Point mutations in a minibinder against a putative zinc-finger domain-containing protein

The target was a putative zinc-finger domain-containing protein from Bacteria candidate phyla.

Target sequence, possibly a single domain: MTPKSLTCQAVIELLLEYLEESLTPEALEAFERHLEGCPACVAYLNTYKKTRELTGEVSRVPMPDEMKARLRAFLLERLARGV

Starting minibinder, 94 residues: SAMMAMRRMQRILAIAFAMMTSIIINKGPDEKEEAEEELKEVVEASLRQVEDIYEEYKDKAGGEAERMRKLYEGIMEPLENMYEALLAIIRQMN

This is the structural model for those sequences.
Amino acid sequence: MTPKSLTCQAVIELLLEYLEESLTPEALEAFERHLEGCPACVAYLNTYKKTRELTGEVSRVPMPDEMKARLRAFLLERLARGV
Amino acid sequence: SAMMAMRRMQRILAIAFAMMTSIIINKGPDEKEEAEEELKEVVEASLRQVEDIYEEYKDKAGGEAERMRKLYEGIMEPLENMYEALLAIIRQMN
């Protein structure tokens, strides 16, 4: 089913495809229509672009769920030590 | 070693961005408080880690000191801006 309006979550899920210019024409239209009405998603897009510039190819590597869990645990440990 | 420190800071930014994005994708409207709490935990830990690395190496960087300082300053703002943008997104989810 092709969405007629996108949620913020859908926009975030499609952001990489948008930046890689791999969205279908219909999805691109919906994506851009959402951005016209959602400053928060525009801010997220701009920050994503900056992050990719600063990190290079590292930001393109998909993160496995196991690595996400390990990183979350590691970050929470550091937070507990240095609040 | 200054080069390795800069790569570590870059990795932290990339990982933090991926984690914060994943939180938004994987949480529903009835999980807003959990999403906000997790988002805050990630950004605070990431900011602290980047700062810790910078403080440890800024006086050891030699000829790389200016490049490291620019990278450090350039990372802190996107981390904070991303947190603010995603927080706004969570709060308008229905």

All structures were computed rather than measured, so every effect on binding is a prediction.

Engineered into the starting binder, which served as the first reference, the E44A mutation preserved predicted binding. In helix 2, E44 had only grazed target L79, and alanine made no stable contact. Contacts with target K50, R72 and L79 were lost elsewhere at no evident cost, and the reference was kept.

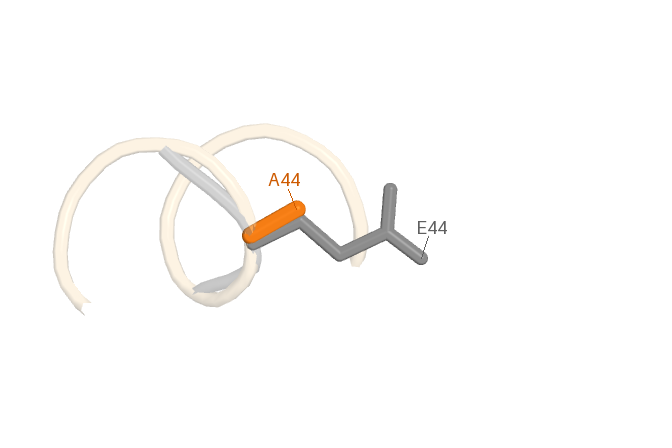
E44A, with the old side chain in gray and the new one in orange; target residues, blue in close-ups, are too distant to appear here. Each close-up shows one of several predicted models, with close polar atoms joined by dashes; the text follows the consensus of the predictions, so the two can differ.

Binding was next computed for P78N in helix 3, which helped greatly. Proline had rested against target K50. Asparagine kept that contact, added packing against target T47 and L54, and hydrogen-bonded to the T47 backbone and to T51. Its amide probably suited this threonine-bearing patch, and removing a proline may also have relieved strain in the helix. The mutant became the reference.

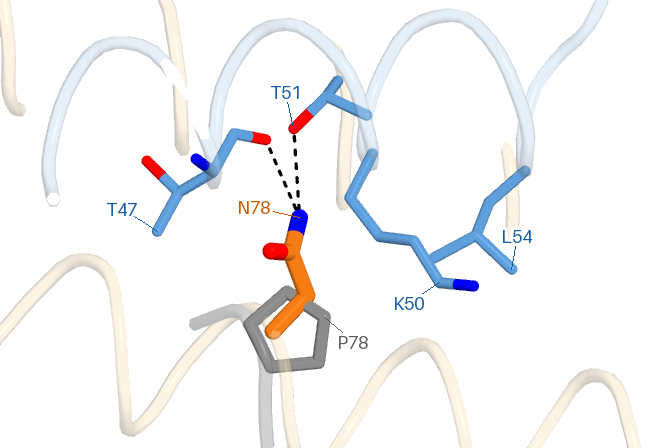
P78N with target T47, K50, T51 and L54.

When F17Q was made in helix 1 of this binder, predicted binding went up. Phenylalanine had packed against target L16, Y44 and Y48. Glutamine gave up L16 but stayed against the tyrosines and formed hydrogen bonds to target T47 and T51, while binder T21 gained a hydrogen bond to target Y48. The amide likely satisfied polar groups that a phenyl ring could only cover. F17Q was carried forward with P78N.

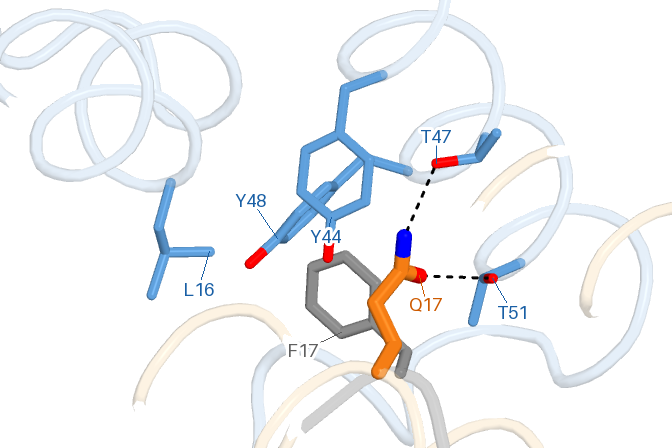
F17Q with target L16, Y44, T47, Y48 and T51.

D30G moved predicted binding essentially nowhere. This binder loop position had no lasting contact with the target as either aspartate or glycine. Binder A18 picked up a contact with target M63, but the mutation was not retained.

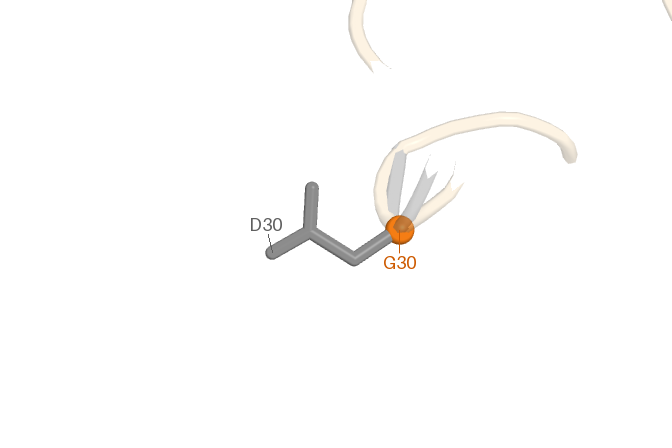
D30G, with no target residue near enough to draw.

Introduced into the reference, E41V maintained modelled binding. Glutamate at this helix 2 position had no stable partner in the reference, whereas valine lay against target L75 and R78. The added packing brought no clear benefit, and the reference stood.

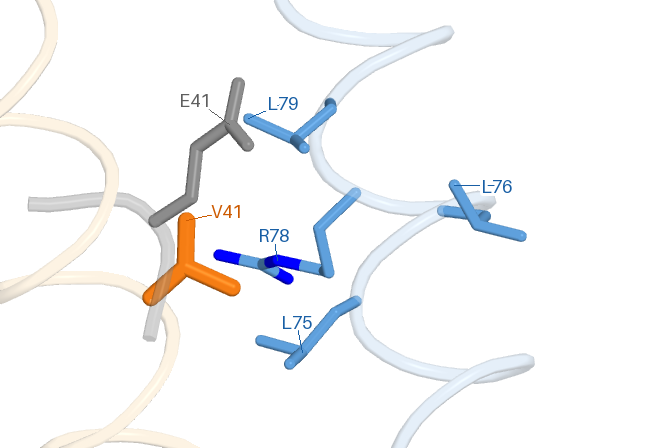
E41V with target L75, L76, R78 and L79.

Evaluation of M19R in helix 1 showed that it neither helped nor hurt predicted binding. Methionine had packed against target L71 and L75, and arginine held neither. That hydrophobic contact therefore appeared to contribute little, although M19 stayed in the reference.

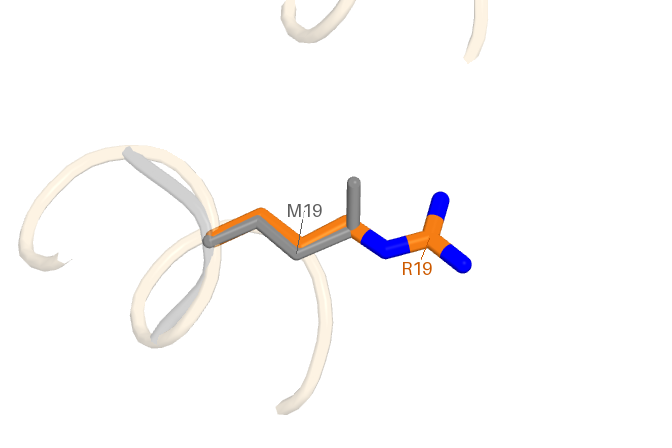
M19R, with no target residue within drawing range.

With I75M in helix 3, computed binding stayed put. Isoleucine and methionine each only brushed target L54, so exchanging one nonpolar side chain for another altered little. The mutation was set aside.

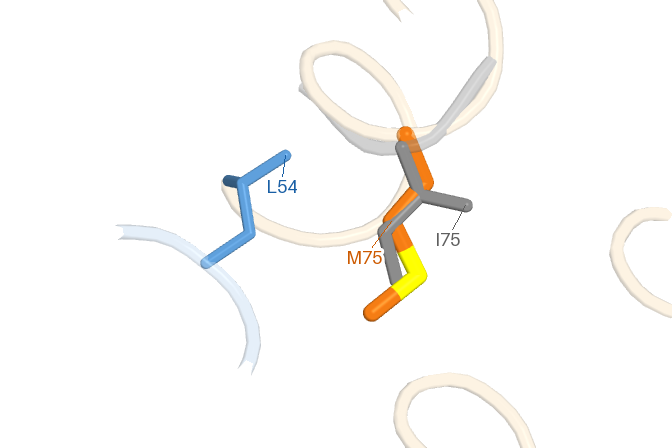
I75M with target L54.

E80G pushed predicted binding in neither direction. Neither residue engaged the target from this helix 3 position. Glycine tends to destabilize helices, but no penalty was apparent here, and the reference was unchanged.

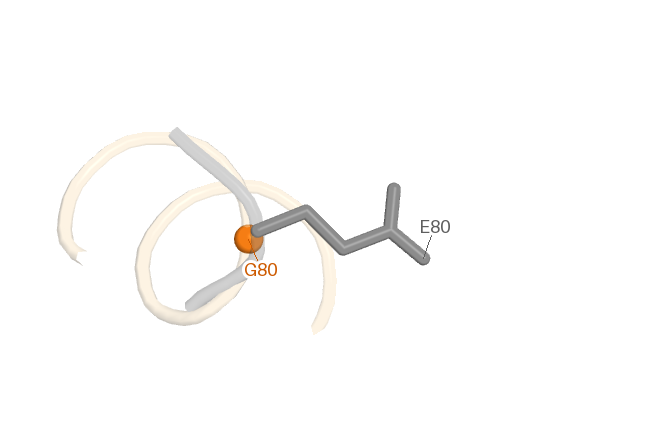
E80G, with no target residue close enough to show.

Built into helix 2 of the reference, R48Y preserved expected affinity. The arginine had touched target L79 and G82 in the starting complex but had no steady partner in the reference, and tyrosine found none either. Arginine was kept.

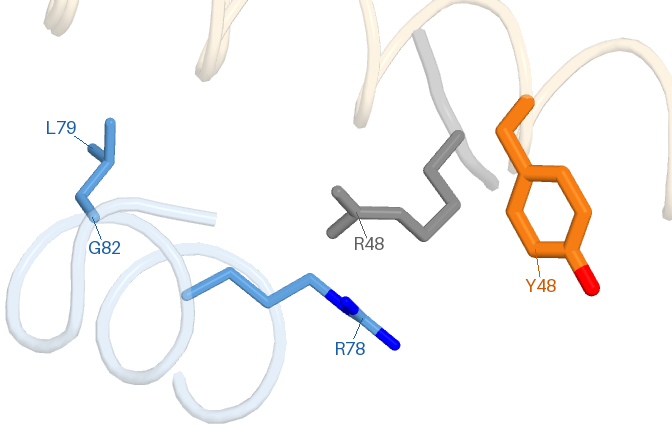
R48Y with target R78, L79 and G82.

Binding was modelled for E41H, which made no appreciable difference and was not adopted. Histidine, like the glutamate it replaced, formed no persistent contact. Taken with E41V, this suggested that binding depended little on the side chain at this helix 2 position.

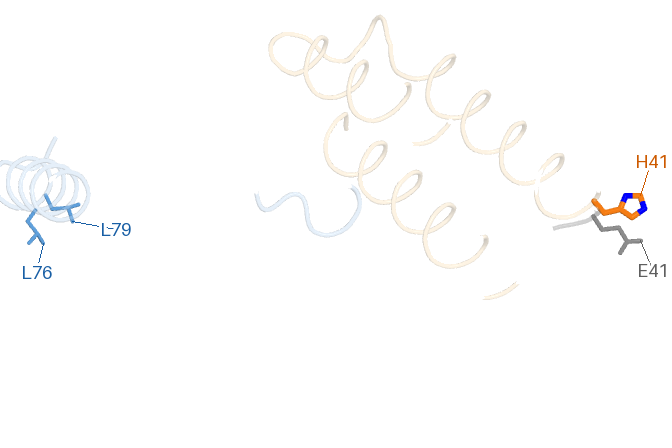
E41H with target L76 and L79.

When M93H was made in the binder's C-terminal loop, predicted binding held level. Methionine had leaned on target Q9, and histidine lost that contact, which was thus probably dispensable. The reference remained as it was.

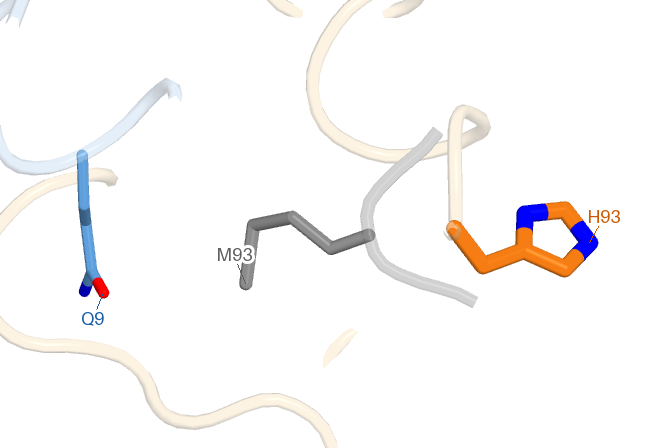
M93H with target Q9.

I25Y pushed predicted binding downward. Both isoleucine and tyrosine packed against target E13 from helix 1, so the contacts did not explain the decline. The larger ring may have fitted this site less well, and the mutant was discarded.

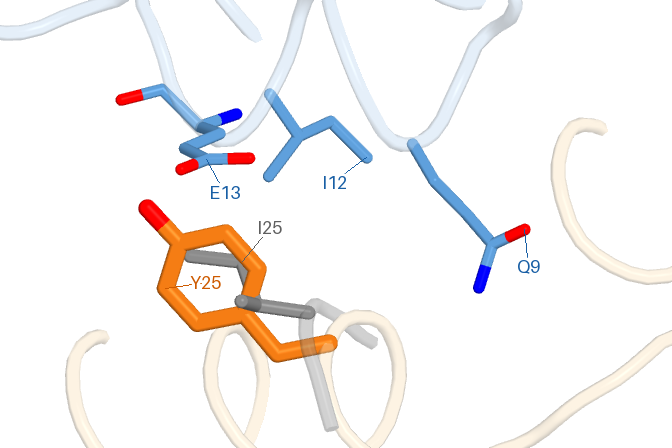
I25Y with target Q9, I12 and E13.

Placed in the reference, E44L left computed binding intact. Neither glutamate nor leucine made a stable contact from helix 2. As with E44A, a nonpolar replacement offered no advantage and was not carried forward.

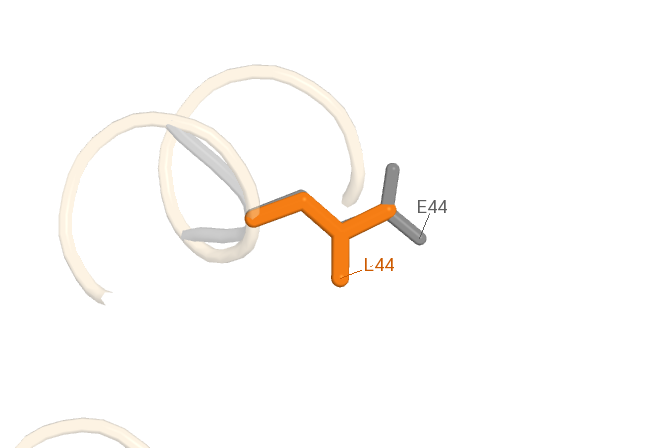
E44L, with no target residue near enough to appear.

Binding was then predicted for L71Y in helix 3, which helped. Leucine had contacted only target L54. Tyrosine packed against target L54, E57 and V58 and hydrogen-bonded to the L54 backbone. The binder also shifted on the target: its M3 and R7 came against target V58, with R7 bonding to the backbone there, while its Q10 and L13 lost their contacts with target L54. The longer, hydroxyl-tipped side chain plausibly anchored this end of the interface, though its direct effect could not be separated from the shift. This mutant became the reference.

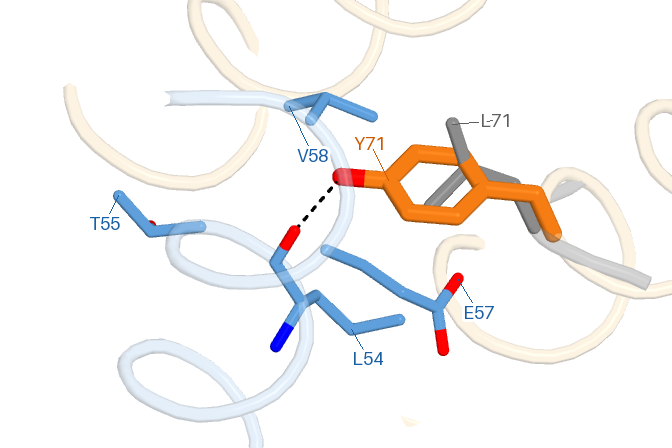
L71Y, with the old binder overlaid on the new pose and target L54, T55, E57 and V58 drawn.

With R11K in helix 1, predicted binding stayed where it was. Arginine had made no steady contact, and lysine reached target L71. The exchange conserved the positive charge, the new contact seemed to add little, and R11 was retained.

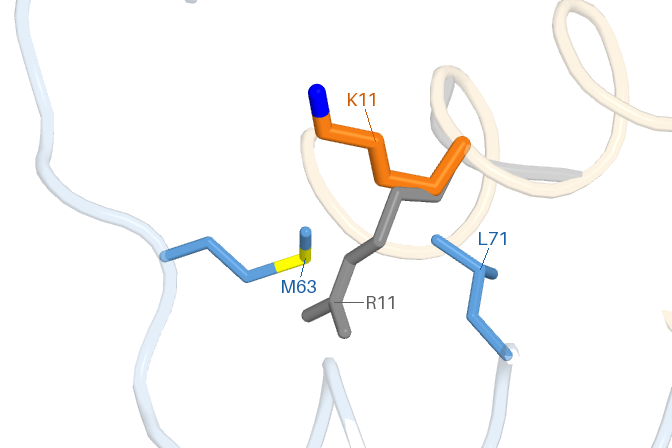
R11K with target M63 and L71.

L13K drove modelled binding sharply downward. In helix 1, leucine had packed against target T51. Lysine did so too and added a hydrogen bond to it, but binder Q17 lost its hydrogen bond to target T47. A likely explanation was that lysine brought a charge into a sheltered site and disturbed the neighboring polar network, at a cost that its own bond could not repay. The mutant was rejected.

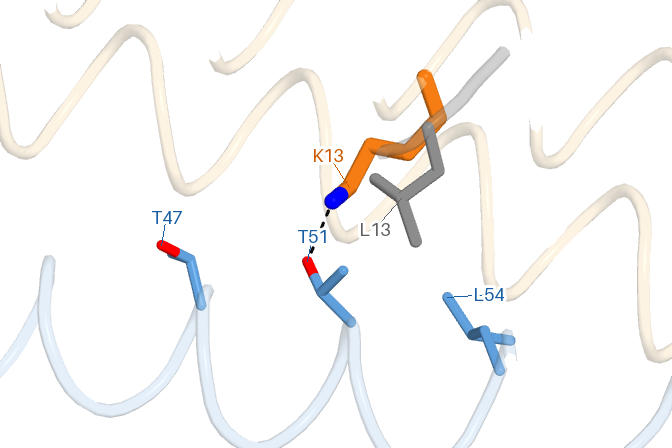
L13K with target T47, T51 and L54.

Engineered into helix 3 of the reference, R67H preserved predicted binding. Arginine had hydrogen-bonded to the backbone of target E57, which histidine merely skimmed. Elsewhere, binder M4 and R11 gained contacts with target M67 and L71, respectively, and binder M93 left target Q9. The lost bond was perhaps minor or offset by the gains. The reference was kept.

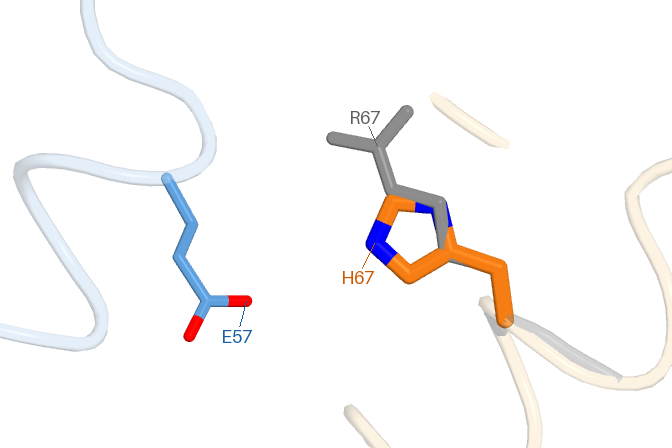
R67H with target E57.

Binding was computed for R7A in helix 1, which neither helped nor hurt and was not adopted. Arginine had packed against target V58 and hydrogen-bonded to its backbone, whereas alanine scarcely reached it. This suggested that the R7 contacts that appeared with L71Y were not the main source of that improvement.

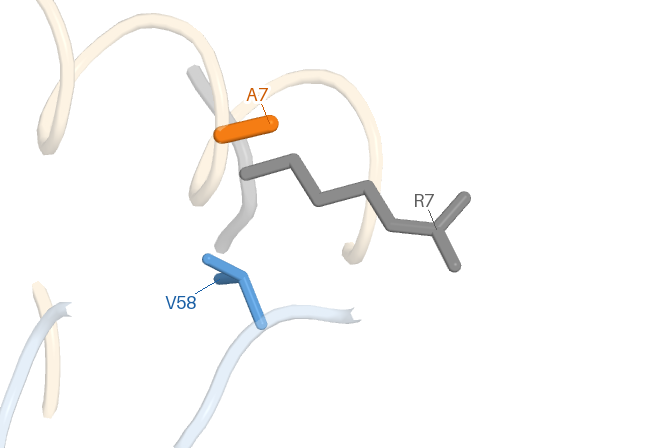
R7A with target V58.

The best design overall combined F17Q, L71Y and P78N. It was predicted to bind far better than the starting binder, and its interface was modelled with confidence.

Final sequence: SAMMAMRRMQRILAIAQAMMTSIIINKGPDEKEEAEEELKEVVEASLRQVEDIYEEYKDKAGGEAERMRKYYEGIMENLENMYEALLAIIRQMN

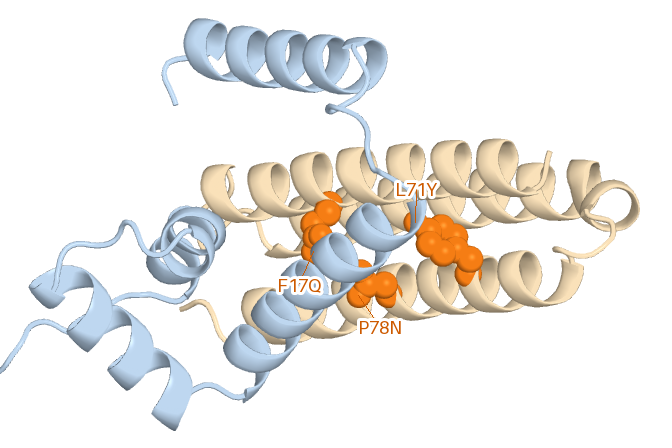
The final complex, with the target in pale blue, the binder in pale orange and the side chains changed by F17Q, L71Y and P78N as orange spheres.

Taken together, the predictions favored a binder that laid helices 1 and 3 along the target's helical surface from A40 to V58 and paired its polar groups with uncharged hydrogen-bonding side chains. Asparagine at binder position 78, which gave the largest gain, and glutamine at 17 both bonded to target T47 and T51. Tyrosine at 71 combined packing against target L54, E57 and V58 with a backbone hydrogen bond. In the final model, binder Q10 and T21 supplied further hydrogen bonds, and binder M82, A85, L86 and I89 provided nonpolar packing around target Y44, A43, C8 and I12, although these positions were not varied.

The predictions also favored keeping aliphatic side chains at binder positions 13 and 25, and avoiding lysine at the former and tyrosine at the latter. Mutations tried in helix 2 and the loops, or at binder positions 7, 11, 19, 67, 75 and 80, made little difference, as did contacts with the target from M63 onward. An added contact was therefore not enough in itself: the predicted gains came from neutral side chains that both packed and hydrogen-bonded along target T47 to V58.